Mutations in a nanobody designed against an actinomycete cupin protein

Target, a quercetin dioxygenase-like cupin family protein from Actinomycetes: MTSRSATGTGPAGRTAREADEARVLCDTRALAESPPLPGGVLWKLAESGRQLDANVVRLAPGDRITAHTETQLDVMLLVVSGDGVLGAGPADEPRPLTEGALAWLPHGAPRSITAGETGLTYVTVHPRRPGMRIGTRPGT

Starting nanobody (VHH): DVQLQASGGGSVQAGGSLRLSCVASQNILTFIYMGWYRQVPGSQRERVALITATVPDYAGSVEGRFTISRDNAKNSIYLQMNNLKPEDSAVYYCRAYRRGDYWGQGTQVTVSS

In silico complex, binder last:
Amino acid sequence: MTSRSATGTGPAGRTAREADEARVLCDTRALAESPPLPGGVLWKLAESGRQLDANVVRLAPGDRITAHTETQLDVMLLVVSGDGVLGAGPADEPRPLTEGALAWLPHGAPRSITAGETGLTYVTVHPRRPGMRIGTRPGT
Amino acid sequence: DVQLQASGGGSVQAGGSLRLSCVASQNILTFIYMGWYRQVPGSQRERVALITATVPDYAGSVEGRFTISRDNAKNSIYLQMNNLKPEDSAVYYCRAYRRGDYWGQGTQVTVSS
């Protein structure tokens, strides 16, 4: 679990407040090597004010995200470990997902993801959904 | 170095059943996926069924009639074909994928009306 960094120590906040600065957020290979657990979201970008959303996701062996379409957001998917199949589409030809594969999932394109025998861990990155702003009131 | 041997084809009347087998020369758990394709003369091979780990996918024309399965101990996949129709007549090929394709030699299925 990651949380937004907070600054300040002591009564007066004696250390300089860390601004939102470039930093390493997690080690995706270490997350992928976690003890065998049910699949799910292993890590999620939670920074306030972010322009992107990102997730590290694990699918257990044989798990499947069934065919679906994201209508608004382009998604990039990077395979961290394991293998699987990217499916769903007019051609209906399986597209292998292997470690290091970078997949383009444009808005409007139907897709499914099926994990192989070793499971599949991947990172997704996409724009933050428009019209939804954390901590901001609409209409100001 | 991966060899796939398909068998089980033959002639049946419409409404009949056949079971195809494909035996791999290597551990099938090392493939990302395996499947069955079919081809009639003059056409491209078309996907009939795919299996990724334990998850099957079927072409719409065979869904509900065909079942793909695995037997890991025998390094085999199978295609149970029920309620066969003349349009199912084709050469059936098994396929396995691991950093490239491997194809079997094919087995003929002929369904007479």

Residues are numbered sequentially along each chain, not by an antibody scheme. The site spans strands and adjoining loops of the target. In the starting model, binder I32, Y33, L50, T52, V55 and Y97 lie against a surface that includes target G62, G84, V85, P94, P96 and T114, while binder L29 and A53 meet the loop carrying target E117. Binder R47, R70 and R95 form salt bridges with target D92, E117 and E93, respectively, and binder D57 forms one with target R64. Binder Y37 hydrogen-bonds to target E93.

All structures and binding outcomes here are computed, and none is measured. Each round mutates the parent, meaning the best design so far.

Round 1. The Y33F variant is predicted to bind more strongly than the parent. This CDR1 residue rests on target V85 and P94 both before and after the mutation, so the contacts do not show a cause. Both partners are nonpolar, and the tyrosine hydroxyl may cost some desolvation while giving little back. Y33F is carried forward.

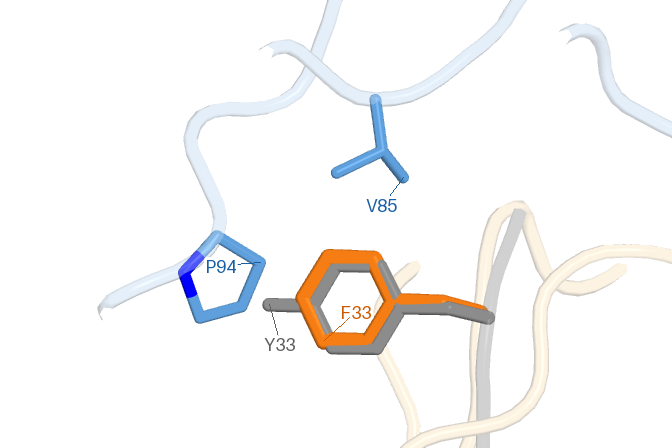
Y33F beside target V85 and P94, with the old side chain in gray, the new one in orange and target residues in blue. In every panel, a dashed line is a polar contact in that particular model; the text follows the consensus of the predictions, so the two can differ.

Round 2. With A53H, predicted binding drops sharply. Alanine at this CDR2 position touches target G116 and E117. Histidine gives up G116, reaches target P61 and G62, and hydrogen-bonds to E117, but binder D57 loses its salt bridge with target R64. The larger side chain may shift the loop enough to break that pair. The parent is kept.

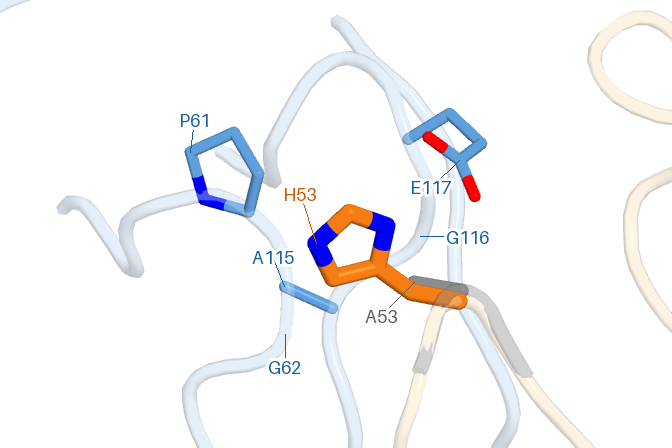
A53H with target P61, G62, G116 and E117.

Round 3. In the R95Q variant, modelled recognition of the target is far poorer than in the parent. The CDR3 arginine pairs with target E93, whereas the glutamine variant cannot be placed on the target reliably. Glutamine can hydrogen-bond but is shorter and uncharged, which suggests that this acidic loop needs a positive partner. R95 stays.

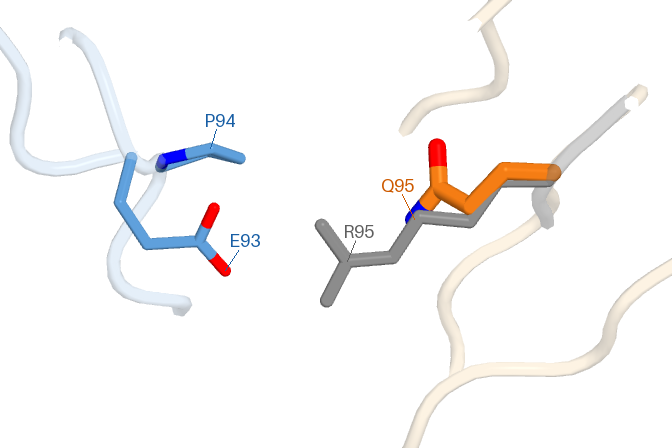
R95Q overlaid on the parent's pose, near target E93 and P94.

Round 4. For F33Q, the computed verdict is a large loss. The phenyl ring covers target V85 and P94, and without it no dependable binding mode emerges. A flexible polar amide is probably a poor substitute for a flat ring on this nonpolar patch. F33 is retained.

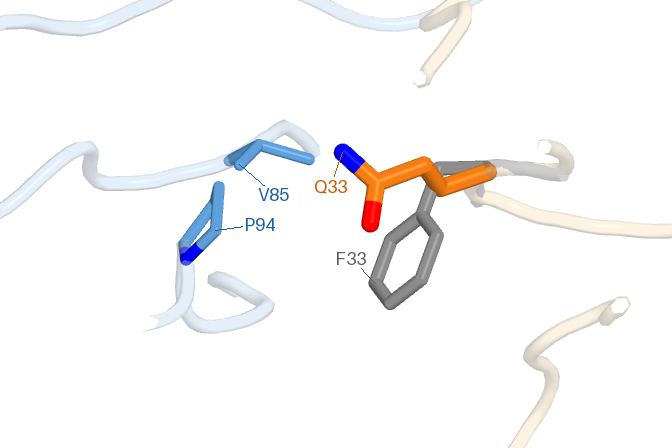
F33Q with target V85 and P94.

Round 5. T52V likely favors complex formation, according to the prediction. Threonine and valine have nearly the same shape, and in this CDR2 position both contact target V85 and T114. Exchanging a hydroxyl for a methyl plausibly suits the nonpolar surroundings without demanding more room. The parent now carries Y33F and T52V.

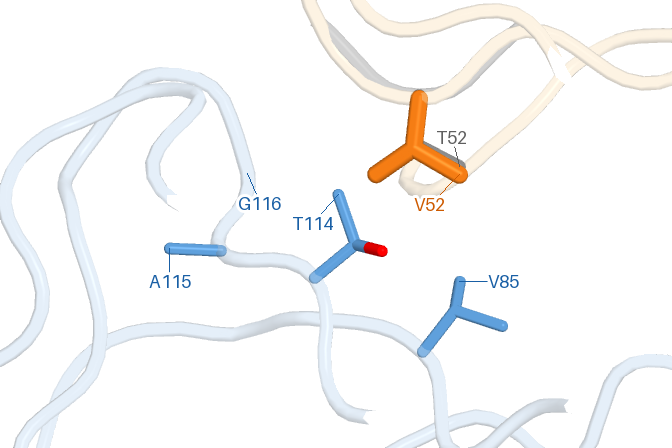
T52V with target V85, T114, A115 and G116.

Round 6. With A53D, predicted affinity for the target is much worsened. The parent's alanine sits against target G116 and E117, but the aspartate variant has no well-defined pose. Repulsion between the new carboxylate and target E117 is a reasonable explanation. The mutation is dropped.

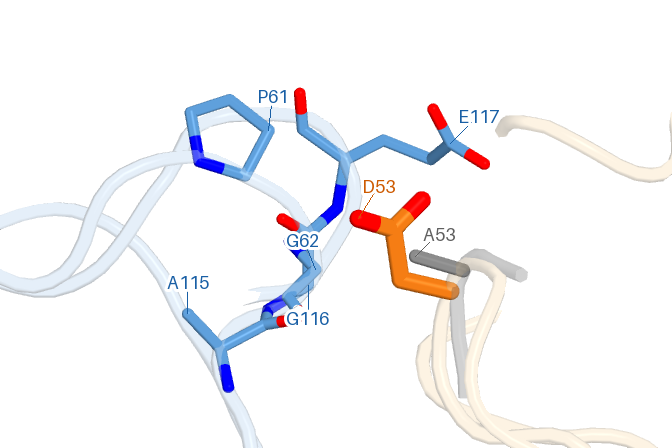
A53D overlaid on the parent's pose, near target G62, G116 and E117.

Round 7. The modelled interaction of the V52L variant is far weaker than the parent's. Leucine keeps target V85 and T114 and extends to A115 and G116, and binder R47 gains a hydrogen bond to the backbone of target D92. However, binder I32 leaves target G84, and the bridge from binder D57 to target R64 breaks. The longer side chain seems to gain its contacts by displacing others. V52 stays.

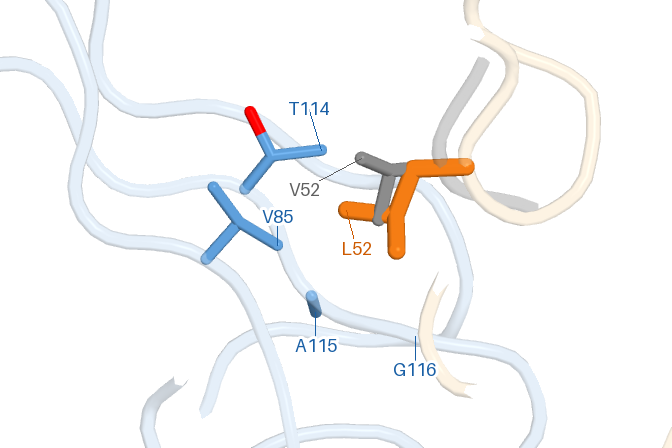
V52L with target V85, T114, A115 and G116.

Round 8. With I32S and A53V together, predicted binding falls steeply. In CDR1, serine trades the isoleucine's packing against target D83 and G84 for a hydrogen bond to D83. Valine at binder position 53 adds target G62 to the alanine's contacts, and binder Y37 comes to rest on target E93. The salt bridges from binder R47 to target D92 and from binder D57 to target R64 both disappear, which may outweigh these additions. Neither mutation can be blamed alone, and neither is kept.

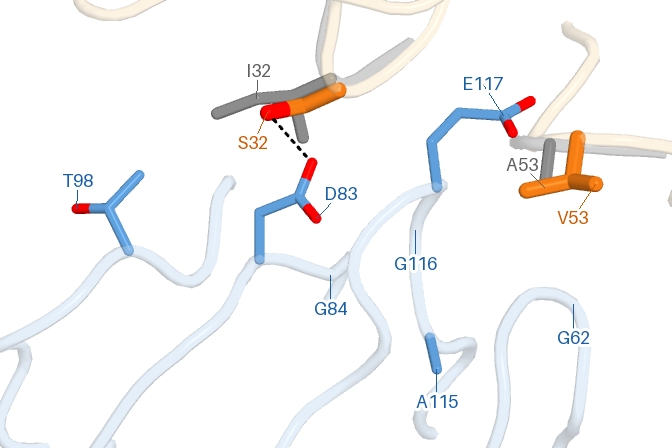
I32S and A53V with target G62, D83, G84, G116 and E117.

Round 9. In the F33I variant, computed recognition is much poorer than in the parent. The ring's contacts with target V85 and P94 give way to an uncertain pose. Isoleucine is also hydrophobic, so that property alone appears insufficient, and the breadth and flatness of an aromatic ring probably matter. The parent is unchanged.

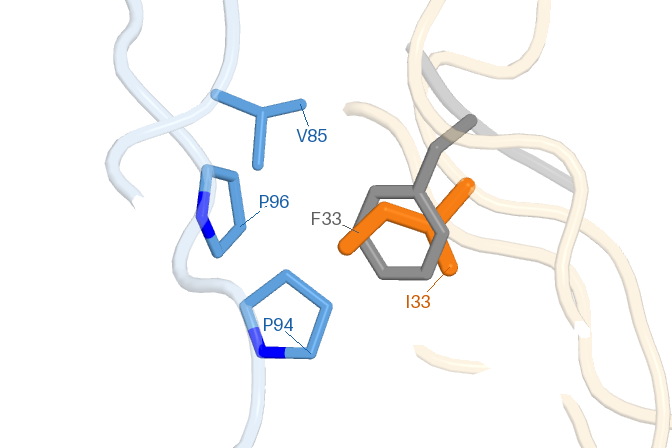
F33I with target V85, P94 and P96.

Round 10. For F33N, the predicted verdict is a heavy loss. Asparagine is too short and polar to be a likely replacement for the ring over target V85 and P94, and the model finds no convincing complex. This agrees with the glutamine and isoleucine results, and F33 remains.

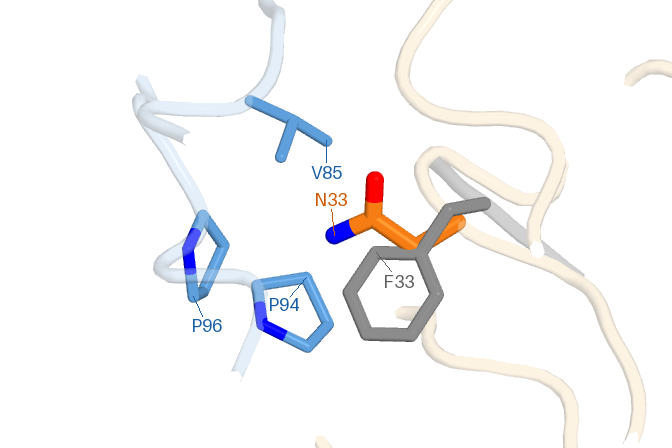
F33N overlaid on the parent's pose, near target V85, P94 and P96.

Round 11. A53H combined with P56A is expected to favor complex formation. Histidine keeps the alanine's contacts with target G116 and E117 and adds P61 and G62. Binder P56, also in CDR2, only grazes target R64, and its replacement makes no consistent contact. Binder V55 now leans on target R64, and the bridge from binder D57 survives, unlike in round 2. Removing the rigid proline may let the loop accommodate histidine. However, this parent also has V52, which the round 2 variant lacks, and P56A is not tested alone, so the credit cannot be assigned. Both mutations join the parent.

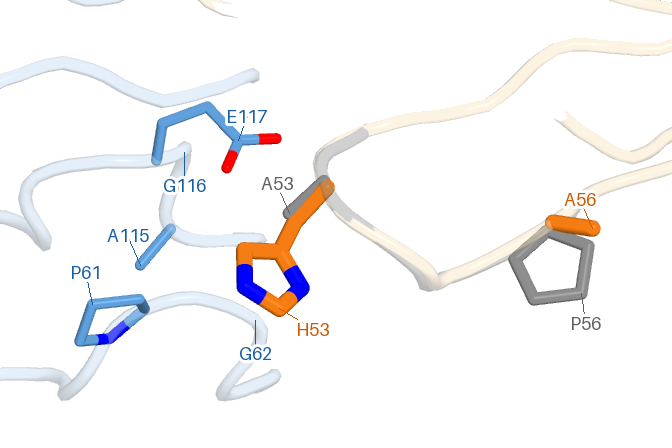
A53H and P56A, with target P61, G62, G116 and E117.

Round 12. With V52P, computed affinity is greatly reduced. Valine fits against target V85 and T114, whereas the proline variant yields no trustworthy arrangement. Proline is similar in size, but it restricts the backbone and removes an amide hydrogen, so it may distort CDR2. It is not adopted.

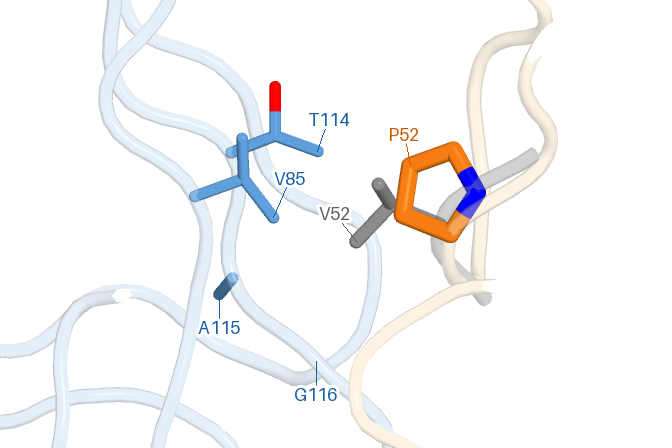
V52P overlaid on the parent's pose, near target V85 and T114.

Round 13. The variant with L50Y and R95W is predicted to lose much of the parent's binding strength. Tyrosine in CDR2 adds target V85 to the leucine's contact with P94. Tryptophan also settles on target P94, but the arginine's salt bridge with target E93 is gone. New hydrogen bonds, from binder Y37 to target E93 and from binder R47 to the backbone of target D92, do not compensate. The missing charge is a plausible cause given round 3, although the effect of L50Y is not isolated. Both mutations are dropped.

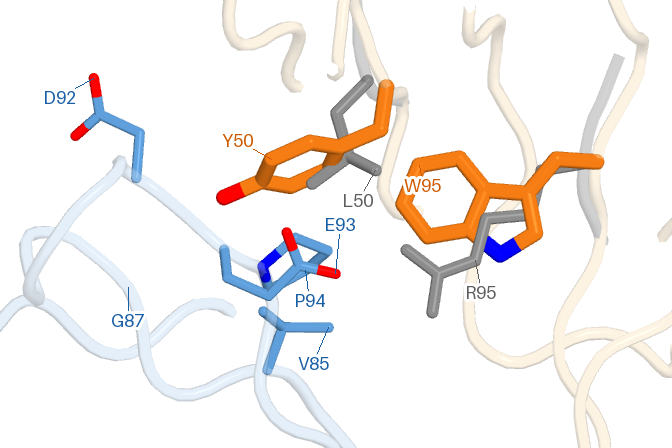
L50Y and R95W with target V85, D92, E93 and P94.

Round 14. With D57F, modelled binding goes down by a wide margin. The CDR2 aspartate pairs with target R64, whereas phenylalanine lies on target V85 and P94. Binder F33 loses target P94 and binder R47 loses target D92, although binder Y37 gains packing and a hydrogen bond with target E93. The new ring apparently competes for an occupied patch while sacrificing a charge pair. D57 stays.

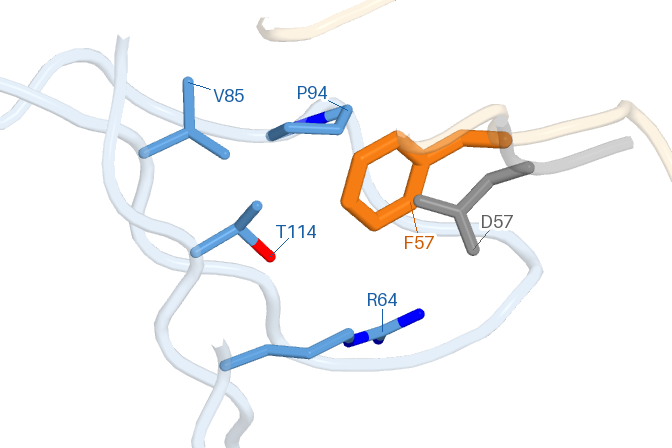
D57F with target R64, V85, P94 and T114.

Round 15. In the V52W variant, predicted recognition is far below that of the parent. No credible pose is obtained with tryptophan in place of the valine that meets target V85 and T114. As with leucine, the space is probably too small for the side chain. The parent is kept.

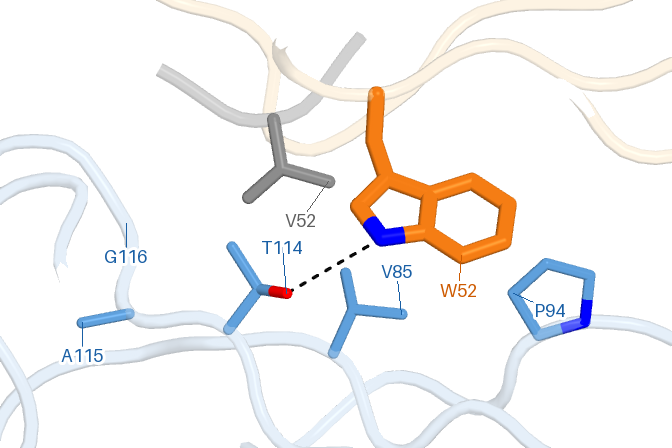
V52W with target V85, P94, T114 and G116.

Round 16. For Y97G, the computed verdict is a loss. The CDR3 tyrosine lies against target P96, and glycine makes no lasting contact. Binder H53 gains a hydrogen bond to target E117 but leaves G116, and binder V55 slips off target R64. Aromatic rings pack well against proline, and this one may help steady the whole pose. Y97 is retained.

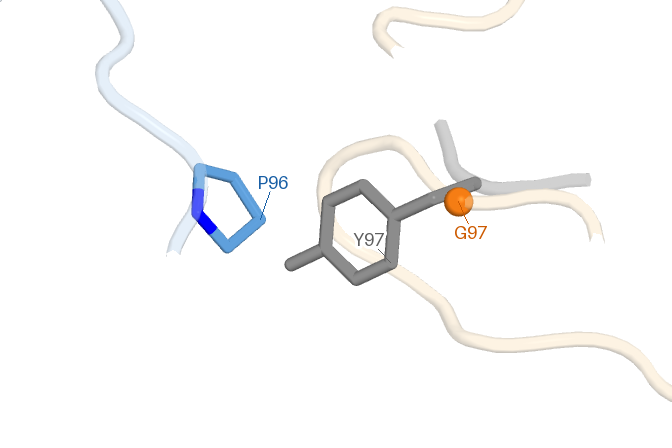
Y97G with target P96.

The best design overall is that of round 11, carrying Y33F, T52V, A53H and P56A. Its modelled interface is confident, and it is predicted to bind far better than the starting nanobody.

Final nanobody: DVQLQASGGGSVQAGGSLRLSCVASQNILTFIFMGWYRQVPGSQRERVALIVHTVADYAGSVEGRFTISRDNAKNSIYLQMNNLKPEDSAVYYCRAYRRGDYWGQGTQVTVSS

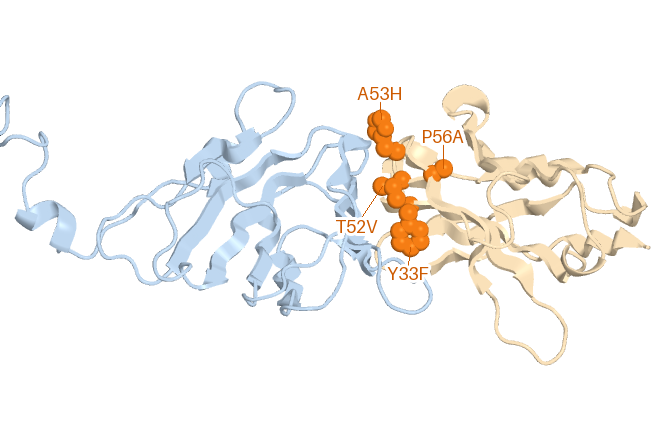
The whole final complex, with the target in pale blue, the binder in pale orange and side chains that differ from the start as orange spheres.

The predictions favor a closely fitted nonpolar center supported by complementary charges. Over target V85 and P94, binder position 33 needs an aromatic ring, preferably phenylalanine. Against target V85 and T114, position 52 does best with a small, branched, nonpolar side chain, valine. Tyrosine at position 97 usefully covers target P96. Histidine at position 53 spans target P61, G62, G116 and E117, but is favored only in the variant that also has V52 and A56.

The models also favor keeping binder R95 opposite target E93 and binder D57 opposite target R64. Binder R47 and R70 supply further salt bridges, and L29, I32, L50 and V55 complete the packing, although none of these is tested singly.

The predictions argue against polar amides or isoleucine at binder position 33, bulk or proline at 52, an acid at 53 and glycine at 97. They also disfavor trading a salt bridge for extra packing or hydrogen bonds, since every variant that makes that trade is predicted to bind much less well.